# Antibody mutations against tRNA 2-thiouridine synthesizing protein A

The target is tRNA 2-thiouridine synthesizing protein A from Brucellaceae.

Target sequence: MSMSEEKQAVIYDLRGLNCPLPVLKTRRKLQDMASKDVLEVRTTDPMSRLDIPHFCANEGHTIIHQENDGVIFTFRIQKA

Starting antibody Fv, numbered sequentially along each chain: VH: QVQLVQSGAEVKKPGASVKVSCKASGYTSTLINMHWVRQAPGQGLEWMGYIFVGDGFPKYHQNFKDRVTMTRDTSISTAYMELSRLRSDDTAVYYCARYEYLYPEMGFRTYWGQGTTVTVSS VL: DIVMSQSPSSLSASVGDRVTITCKSSQSLEFSDYGFNILAWYQQKPGKSPKLLIYWGSNLASGVPDRFSGSGSGTDFTLTISSLQPEDFATYYCQQELQGYTFGQGTKLEIK

In silico complex, binder last:
Amino acid sequence: MSMSEEKQAVIYDLRGLNCPLPVLKTRRKLQDMASKDVLEVRTTDPMSRLDIPHFCANEGHTIIHQENDGVIFTFRIQKA
Amino acid sequence: QVQLVQSGAEVKKPGASVKVSCKASGYTSTLINMHWVRQAPGQGLEWMGYIFVGDGFPKYHQNFKDRVTMTRDTSISTAYMELSRLRSDDTAVYYCARYEYLYPEMGFRTYWGQGTTVTVSS
Amino acid sequence: DIVMSQSPSSLSASVGDRVTITCKSSQSLEFSDYGFNILAWYQQKPGKSPKLLIYWGSNLASGVPDRFSGSGSGTDFTLTISSLQPEDFATYYCQQELQGYTFGQGTKLEIK
């Protein structure tokens, strides 16, 4: 049923949203996903670089990959 | 608890620049955005932008993008807003404001400086 | 940019009156996952900095009297003062905080 973990990232575009909305939407979206599912979150609010990793550590999710180009911040998160 | 104290009033000529400071006390975290808001005489509030205090990443409203620079110095808990190429319609009171989100408690608080009057007169 | 429009521009009322001020946004402010509307109300007295009254549509800020309330959703929002007091003489602003931080133009409340 599950697709390959490397190919099944769900894209979640949260660009333009202000803190704390990106972390709140990320949490809510992960609640609807199965364990080991991968969510790719895209933000533009600089606070997300700190509050999304903090949320992931507190809830036990793994950040597989994180990058930014100075405008867009991208987080690939595997649900615990 | 958190208090924001701004630098004193400024009188400038058109074409000059002004740099307003905003010093925080009681401050315990750099995980906030420091906003700048201005108010021309008899007019409403106008959002100019913010700076993320943690790493100094700014976001500017399009109307100010080419003339405003926001910075901070975390060693003295102070944020700055510099507006260049001043015009008479830049005459306003300039406020700094700390927008504080209480996650995961889901609360929101703001703290405002007392305002800095900038007068631009030819 | 999300545009915020307040009405009325000004009003006069007597102590004890119920007062309503409206704010309209050019697009929905609803944060549907949580049922919040990302809108705040501020009070500003002459010569003073703004003070937060209501956040996320209807939440009363700490230290604000419960005669203040916020209601509405989507694009239409209302600030209500249930029994006007002399210290409520001020200008009131709404602000959307969903994308950017746009203020309404303000509503000046004068006490008769």
């Amino acid at each position: 049923m599950s697709m390959s973990e490397e190919k099944q990232a769900v894209i979640y575009d949260l660009r333009g949203l202000n803190c704390p909305l990106p972390v709140l939407k990320t949490r809510r979206k992960l609640q609807d996903m199965a364990s080991k599912d991968v969510l790719e979150v895209r933000t533009t609010d600089p606070m997300s670089r700190l509050d999304i990793p903090h949320f992931c550590a507190n809830e036990g999710h793994t950040i597989i990959h994180q990058e930014n180009d100075g405008v867009i911040f991208t987080f690939r998160i595997q649900k615990a | 608890q958190v208090q924001l104290v701004q630098s004193g009033a400024e009188v400038k000529k058109p074409g000059a620049s002004v740099k307003v400071s905003c010093k925080a006390s009681g401050y315990t975290s750099t995980l906030i955005n420091m906003h700048w808001v201005r108010q021309a005489p008899g007019q409403g509030l106008e959002w100019m932008g913010y700076i993320f205090v943690g790493d100094g990443f700014p976001k500017y409203h399009q109307n100010f993008k080419d003339r405003v620079t926001m910075t901070r110095d975390t060693s003295i808990s102070t944020a700055y807003m510099e507006l260049s190429r001043l015009r008479s319609d830049d005459t306003a009171v300039y406020y700094c404001a700390r927008y504080e989100y209480l996650y995961p408690e889901m609360g929101f608080r703001t703290y405002w400086g007392q305002g800095t009057t900038v007068t631009v007169s030819s | 940019d999300i545009v915020m429009s307040q009405s009325p521009s000004s009003l006069s009322a007597s102590v004890g009156d119920r007062v309503t001020i409206t704010c309209k946004s050019s697009q929905s402010l609803e944060f549907s996952d949580y049922g919040f509307n990302i809108l705040a109300w501020y009070q500003q007295k002459p010569g003073k900095s703004p003070k937060l009254l209501i956040y996320w549509g209807s939440n009363l800020a700490s230290g604000v009297p419960d005669r203040f309330s916020g209601s509405g959703s989507g694009t239409d929002f209302t600030l209500t003062i249930s029994s006007l007091q002399p210290e409520d003489f001020a200008t009131y602003y709404c602000q959307q905080e969903l994308q950017g931080y746009t203020f309404g133009q303000g509503t000046k409340l004068e006490i008769k």

None of these antibodies has been made or assayed, so all structures and outcomes are predictions.

## The light-chain loops and their heavy-chain neighbors

Light-chain I38 rests against target L21. What does I38->F do?

Result: The mutant is a poorer predicted binder, and its pose is too uncertain to show why. Only improvements carry forward, so the start remains the running best.

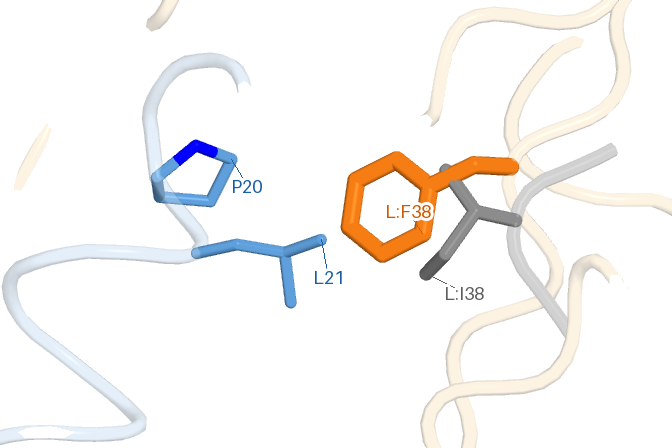
Light-chain I38->F by target P20 and L21, with the old side chain gray, the new orange and the target blue. Each close-up shows one of several predicted models, with close polar atoms joined by dashes; the text follows the consensus of the predictions, so the two can differ.

Heavy-chain L31 touches target L50, and heavy-chain F57 covers target P46, G70 and F73. How do L31->I and F57->H fare?

Result: Together they are predicted to weaken binding. No reliable pose emerges, though histidine may be too polar for this patch.

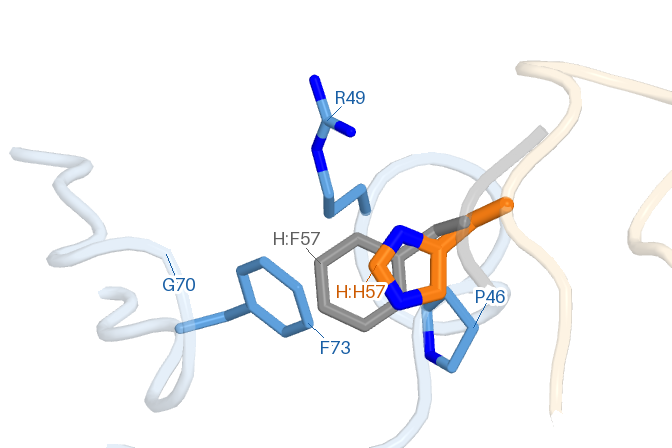
Heavy-chain F57->H with target P46, R49, G70 and F73.

Light-chain Y34 touches target L24 and R28 and hydrogen-bonds to the L24 backbone; light-chain L98 touches target L17 and bonds through its backbone to N18. What about Y34->D with L98->A?

Result: Predicted binding is about unchanged, and neither is kept. D34 loses steady contact, while A98 retains the N18 bonds, which need no leucine side chain. New contacts from light-chain F31 and F36 may offset the losses.

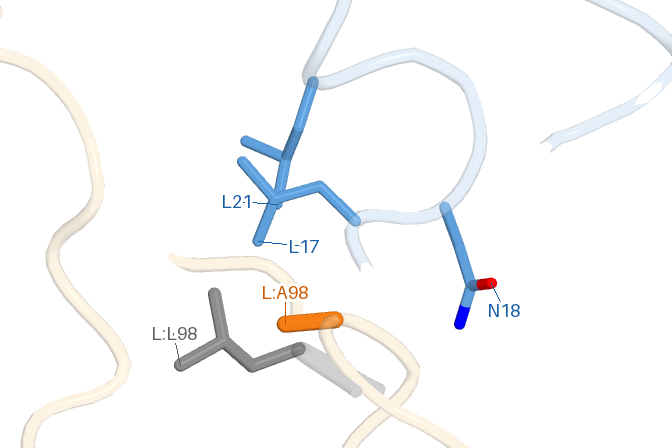
Light-chain L98->A with target L17, N18 and L21.

Heavy-chain Y101 lies against target C19 and P20, hydrogen-bonding to the C19 backbone. What if Y101->M accompanies light-chain L98->I, at target L17 and N18?

Result: The pair is inferior by the score. Without a dependable pose, the cause stays open.

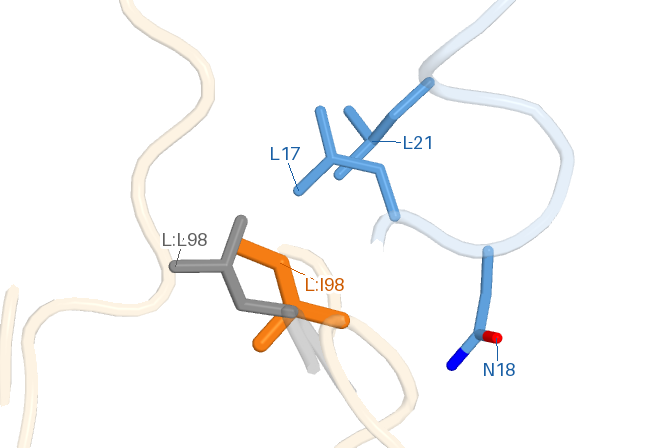
Light-chain L98->I with target L17, N18 and L21.

Light-chain F36 has no steady target contact. What happens when F36->L is combined with light-chain I38->F, beside target L21?

Result: This is a better predicted binder and becomes the running best. F38 spans target P20 and L21, while L36 grazes L24. Light-chain D33 moves its salt bridge from target K25 to R28, and light-chain Y34 shifts its hydrogen bond to target R27. Since I38->F alone fares worse, the smaller residue at 36 may let the loop accommodate the new ring.

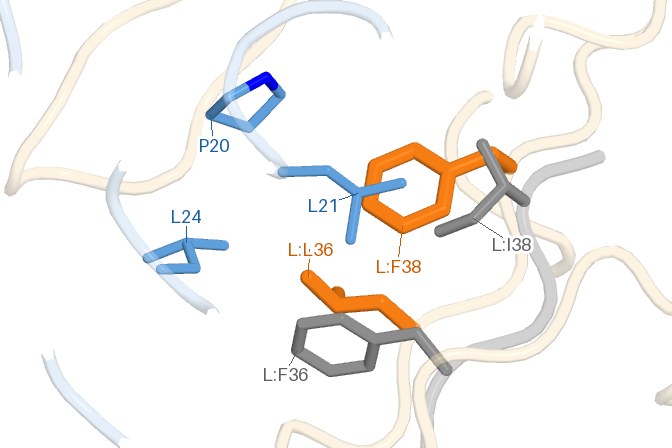
Light-chain I38->F and F36->L with target P20, L21 and L24.

Heavy-chain I32 lacks steady contact, whereas light-chain Q99 now touches target L17. What follows from I32->Y and Q99->I?

Result: They are predicted to weaken binding greatly, with no trustworthy pose to explain it.

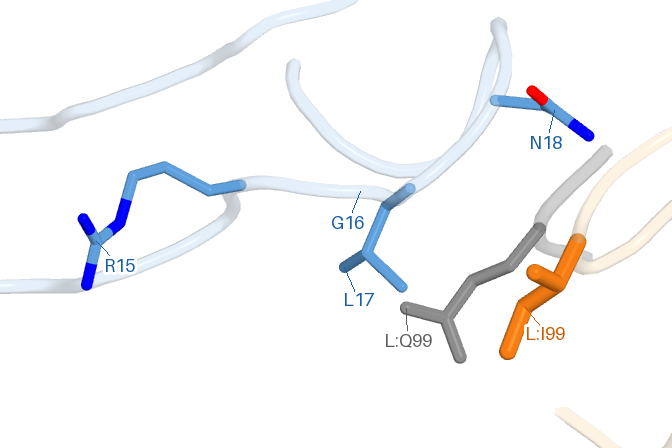
Light-chain Q99->I with target R15, G16, L17 and N18.

Light-chain L39 makes no lasting contact with the target. What does L39->V do?

Result: It is far superior by the score and joins the running best. V39 also lacks steady contact, but heavy-chain N33 gains a hydrogen bond to target D45, and heavy-chain Y101 settles against target D51. The effect is presumably indirect, perhaps through loop positioning.

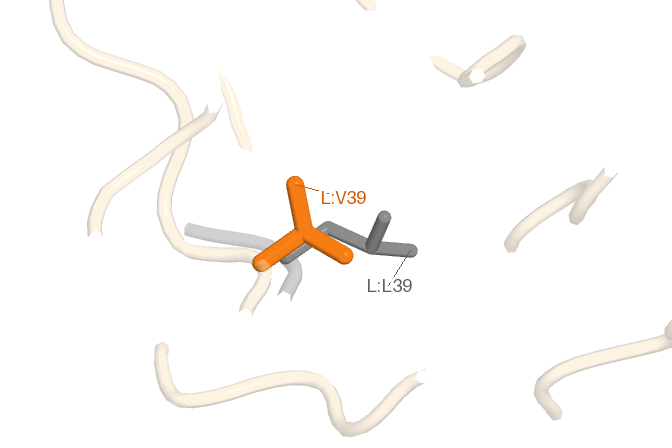
Light-chain L39->V, with no target residue near enough to draw.

## Around target D45 and N18

Heavy-chain L31 meets target L50, and heavy-chain N33 bonds to target D45. How do L31->D and N33->E compare?

Result: They make a poorer predicted binder. D31 still reaches L50, but E33 puts negative charge beside D45. Repulsion is a likely cause, although the mutations are not tested separately.

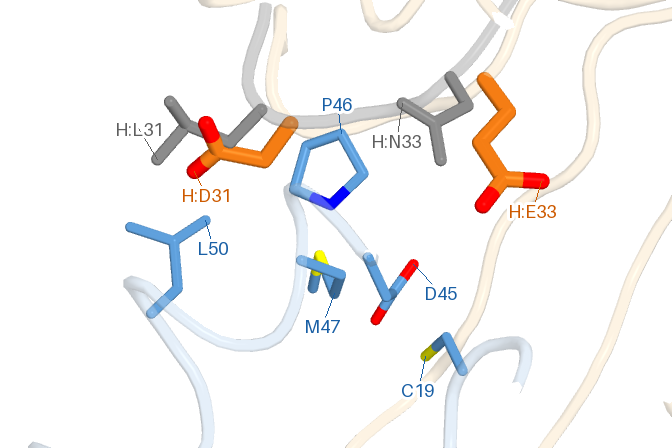
Heavy-chain N33->E and L31->D with target C19, D45, P46, M47 and L50.

Light-chain E97 and L98 hold target N18 through their backbones, and L98 also touches target L17 and L21. What comes of E97->I with L98->T?

Result: The pair is predicted to strengthen binding, and both enter the running best. The N18 bonds persist, and T98 still touches L21. No added contact explains the gain, and neither mutation can be credited alone.

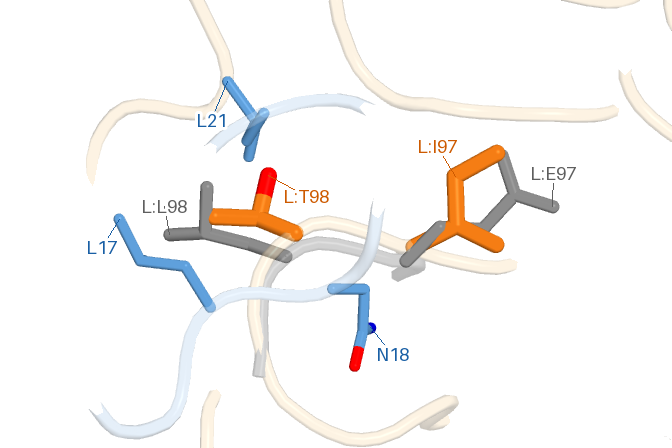
Light-chain L98->T and E97->I with target L17, N18 and L21.

## The aromatic side chains across the interface

Heavy-chain Y101 contacts target C19, P20 and M47 and hydrogen-bonds to D51; light-chain Y34 touches target L24 and bonds to R27. What about Y101->K with Y34->H?

Result: This is a far poorer predicted binder, with no reliable pose. Lysine could pair with D51, but may be a poor substitute for the ring's broad surface.

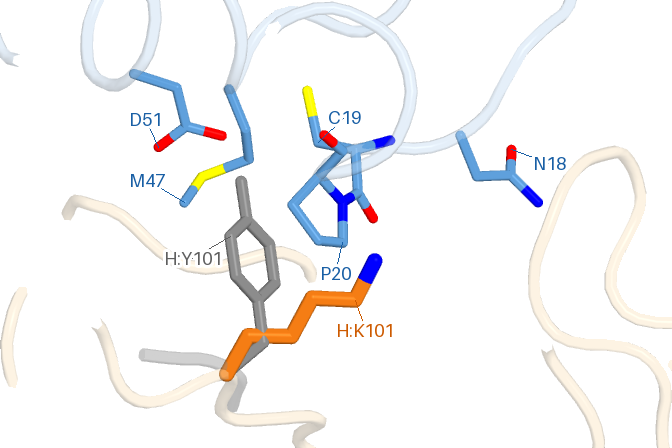
Heavy-chain Y101->K, overlaid on the earlier design's pose, with target N18, C19, P20, M47 and D51.

Light-chain Y34 engages target L24 and R27, while light-chain Q99 now lies against target G16. How do Y34->I and Q99->K fare?

Result: By the score, they are far inferior. I34 touches target L24 and K25, and K99 touches target L17. Isoleucine cannot supply the R27 hydrogen bond, and heavy-chain N33 loses its bond to target D45, suggesting a wider shift.

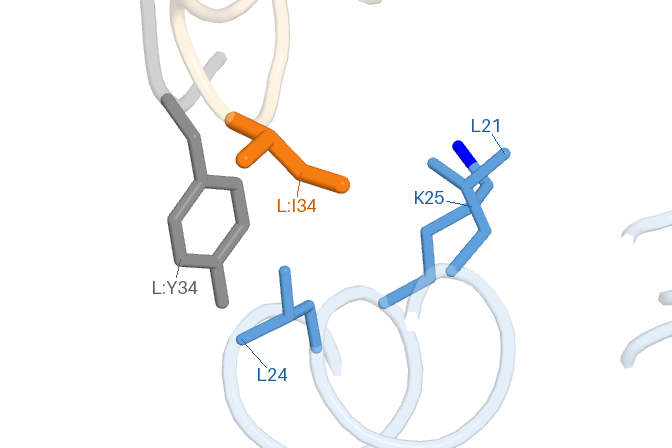
Light-chain Y34->I with target L21, L24 and K25, the old binder overlaid on the new pose.

Heavy-chain F52 covers target P46, M47 and L50; light-chain F31 covers target L21, L24 and K25. What do F52->Y and F31->Y do?

Result: They are predicted to weaken binding sharply. The pose is uncertain, but either added hydroxyl might be costly to bury among largely nonpolar groups.

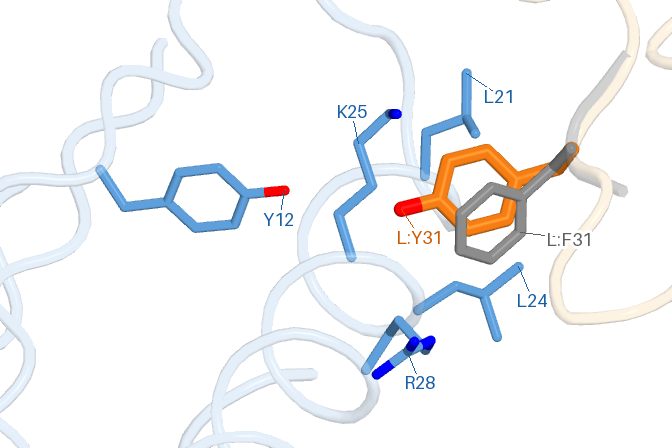
Light-chain F31->Y, overlaid on the earlier design's pose, with target Y12, L21, L24, K25 and R28.

Heavy-chain Y50 leans on target P46, and light-chain Q99 on target G16. What follows from Y50->K and Q99->N?

Result: The mutant is a much poorer predicted binder. K50 forms a salt bridge with target D45, and N99 bonds to the G16 backbone. However, heavy-chain N33 loses D45 and heavy-chain Y101 no longer nestles against target D51, so the new polar contacts may displace more useful ones.

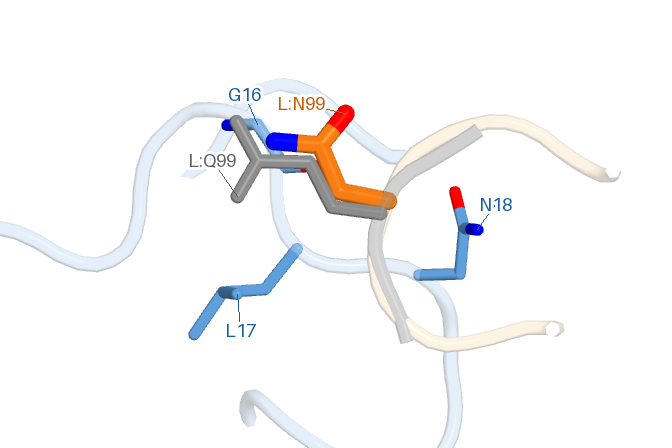
Light-chain Q99->N with target G16, L17 and N18.

Heavy-chain N33 bonds to target D45, and light-chain Y101 touches target N18. What if they change through N33->T and Y101->W?

Result: The combination is far inferior by the score and has no dependable pose. Threonine may fall short of D45, or tryptophan may crowd N18.

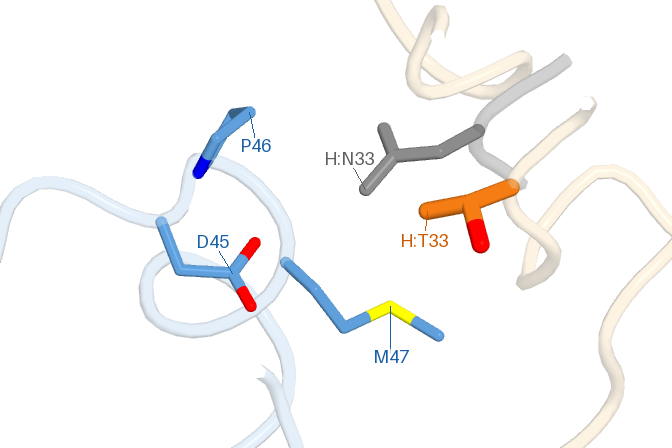
Heavy-chain N33->T with target D45, P46 and M47.

Heavy-chain Y101 spans target C19, P20, M47 and D51. What does Y101->V do alone?

Result: It is predicted to weaken binding. Valine keeps C19 and P20 but misses M47 and D51. Tyrosine's reach and hydroxyl probably matter, even though heavy-chain Y103 takes over the bond to D51.

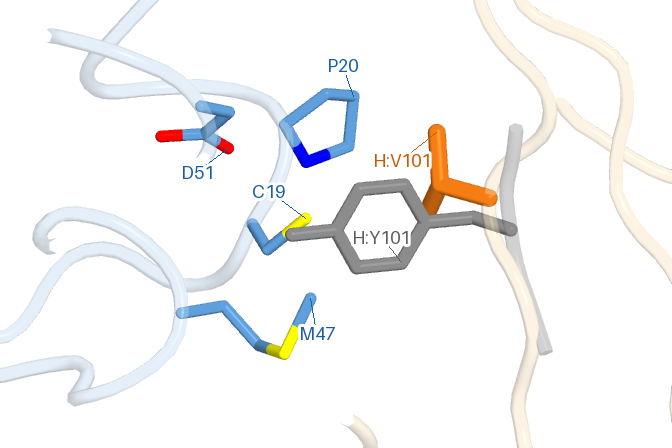
Heavy-chain Y101->V with target C19, P20, M47 and D51.

Heavy-chain Y103 meets target V23, L24, H54 and F55; light-chain F38 meets target P20 and L21. How do Y103->G and F38->M compare?

Result: They give a far poorer predicted binder. M38 keeps the same partners, but G103 has no steady contact, and hydrogen bonds to target D45 and D51 disappear. Losing the tyrosine is a plausible cause, though it is not isolated.

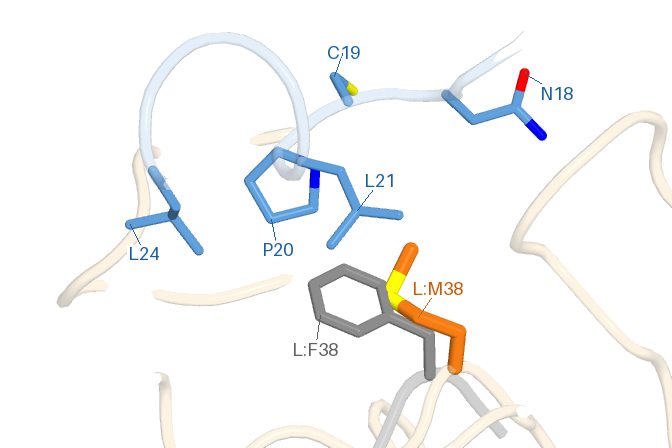
Light-chain F38->M with target N18, C19, P20, L21 and L24.

Heavy-chain Y50 touches target P46, while heavy-chain P104 only brushes target H54. What about Y50->N with P104->T?

Result: This mutant is inferior by the score. N50 loses steady contact and T104 stays marginal. New hydrogen bonds from heavy-chain Y103 to target H54 and the F55 backbone apparently do not make up for the lost ring or proline's rigidity.

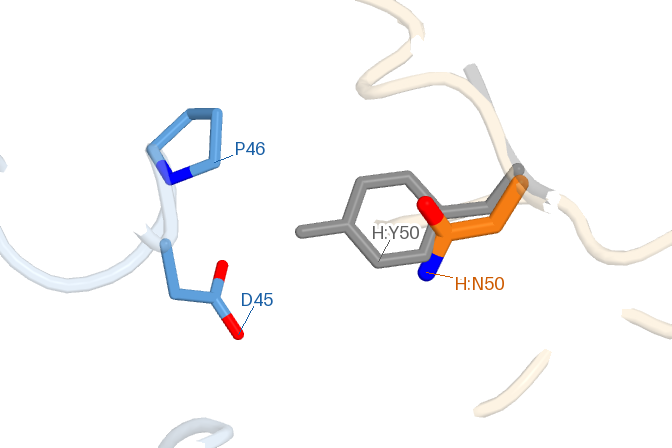
Heavy-chain Y50->N with target D45 and P46.

## The whole interface

The best design carries light-chain F36->L, I38->F, L39->V, E97->I and L98->T. It is a far better predicted binder than the start, with a confidently modelled interface.

Final sequence: VH: QVQLVQSGAEVKKPGASVKVSCKASGYTSTLINMHWVRQAPGQGLEWMGYIFVGDGFPKYHQNFKDRVTMTRDTSISTAYMELSRLRSDDTAVYYCARYEYLYPEMGFRTYWGQGTTVTVSS VL: DIVMSQSPSSLSASVGDRVTITCKSSQSLEFSDYGLNFVAWYQQKPGKSPKLLIYWGSNLASGVPDRFSGSGSGTDFTLTISSLQPEDFATYYCQQITQGYTFGQGTKLEIK

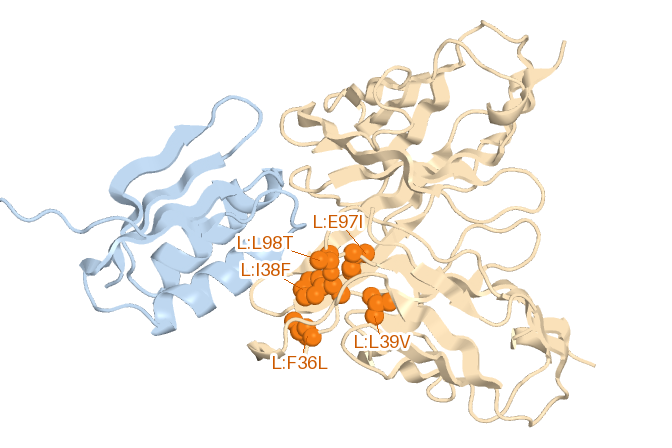
The final complex, target pale blue and binder pale orange, with side chains that differ from the start as orange spheres.

The predictions favor aromatic cover for the target's nonpolar surface. Light-chain F31 and F38 cover the stretch from target P20 to K25, with F38 favored alongside leucine at 36, and valine at 39 helping indirectly. Heavy-chain Y50, F52 and F57 cover target P46, M47, L50 and F73, while heavy-chain Y101 and Y103 bridge the target's helices.

Among polar contacts, they favor neutral heavy-chain N33 at target D45, heavy-chain Y101 at target D51, and light-chain D33 and Y34 at target R28 and R27. Light-chain positions 97, 98 and 100 hold target N18 through the backbone, with some side-chain freedom at 97 and 98.

They argue against shortening heavy-chain Y101. Less certainly, because the mutations come in pairs, they disfavor an acid beside target D45, hydroxyls on heavy-chain F52 and light-chain F31, and trading established ring contacts for new polar ones.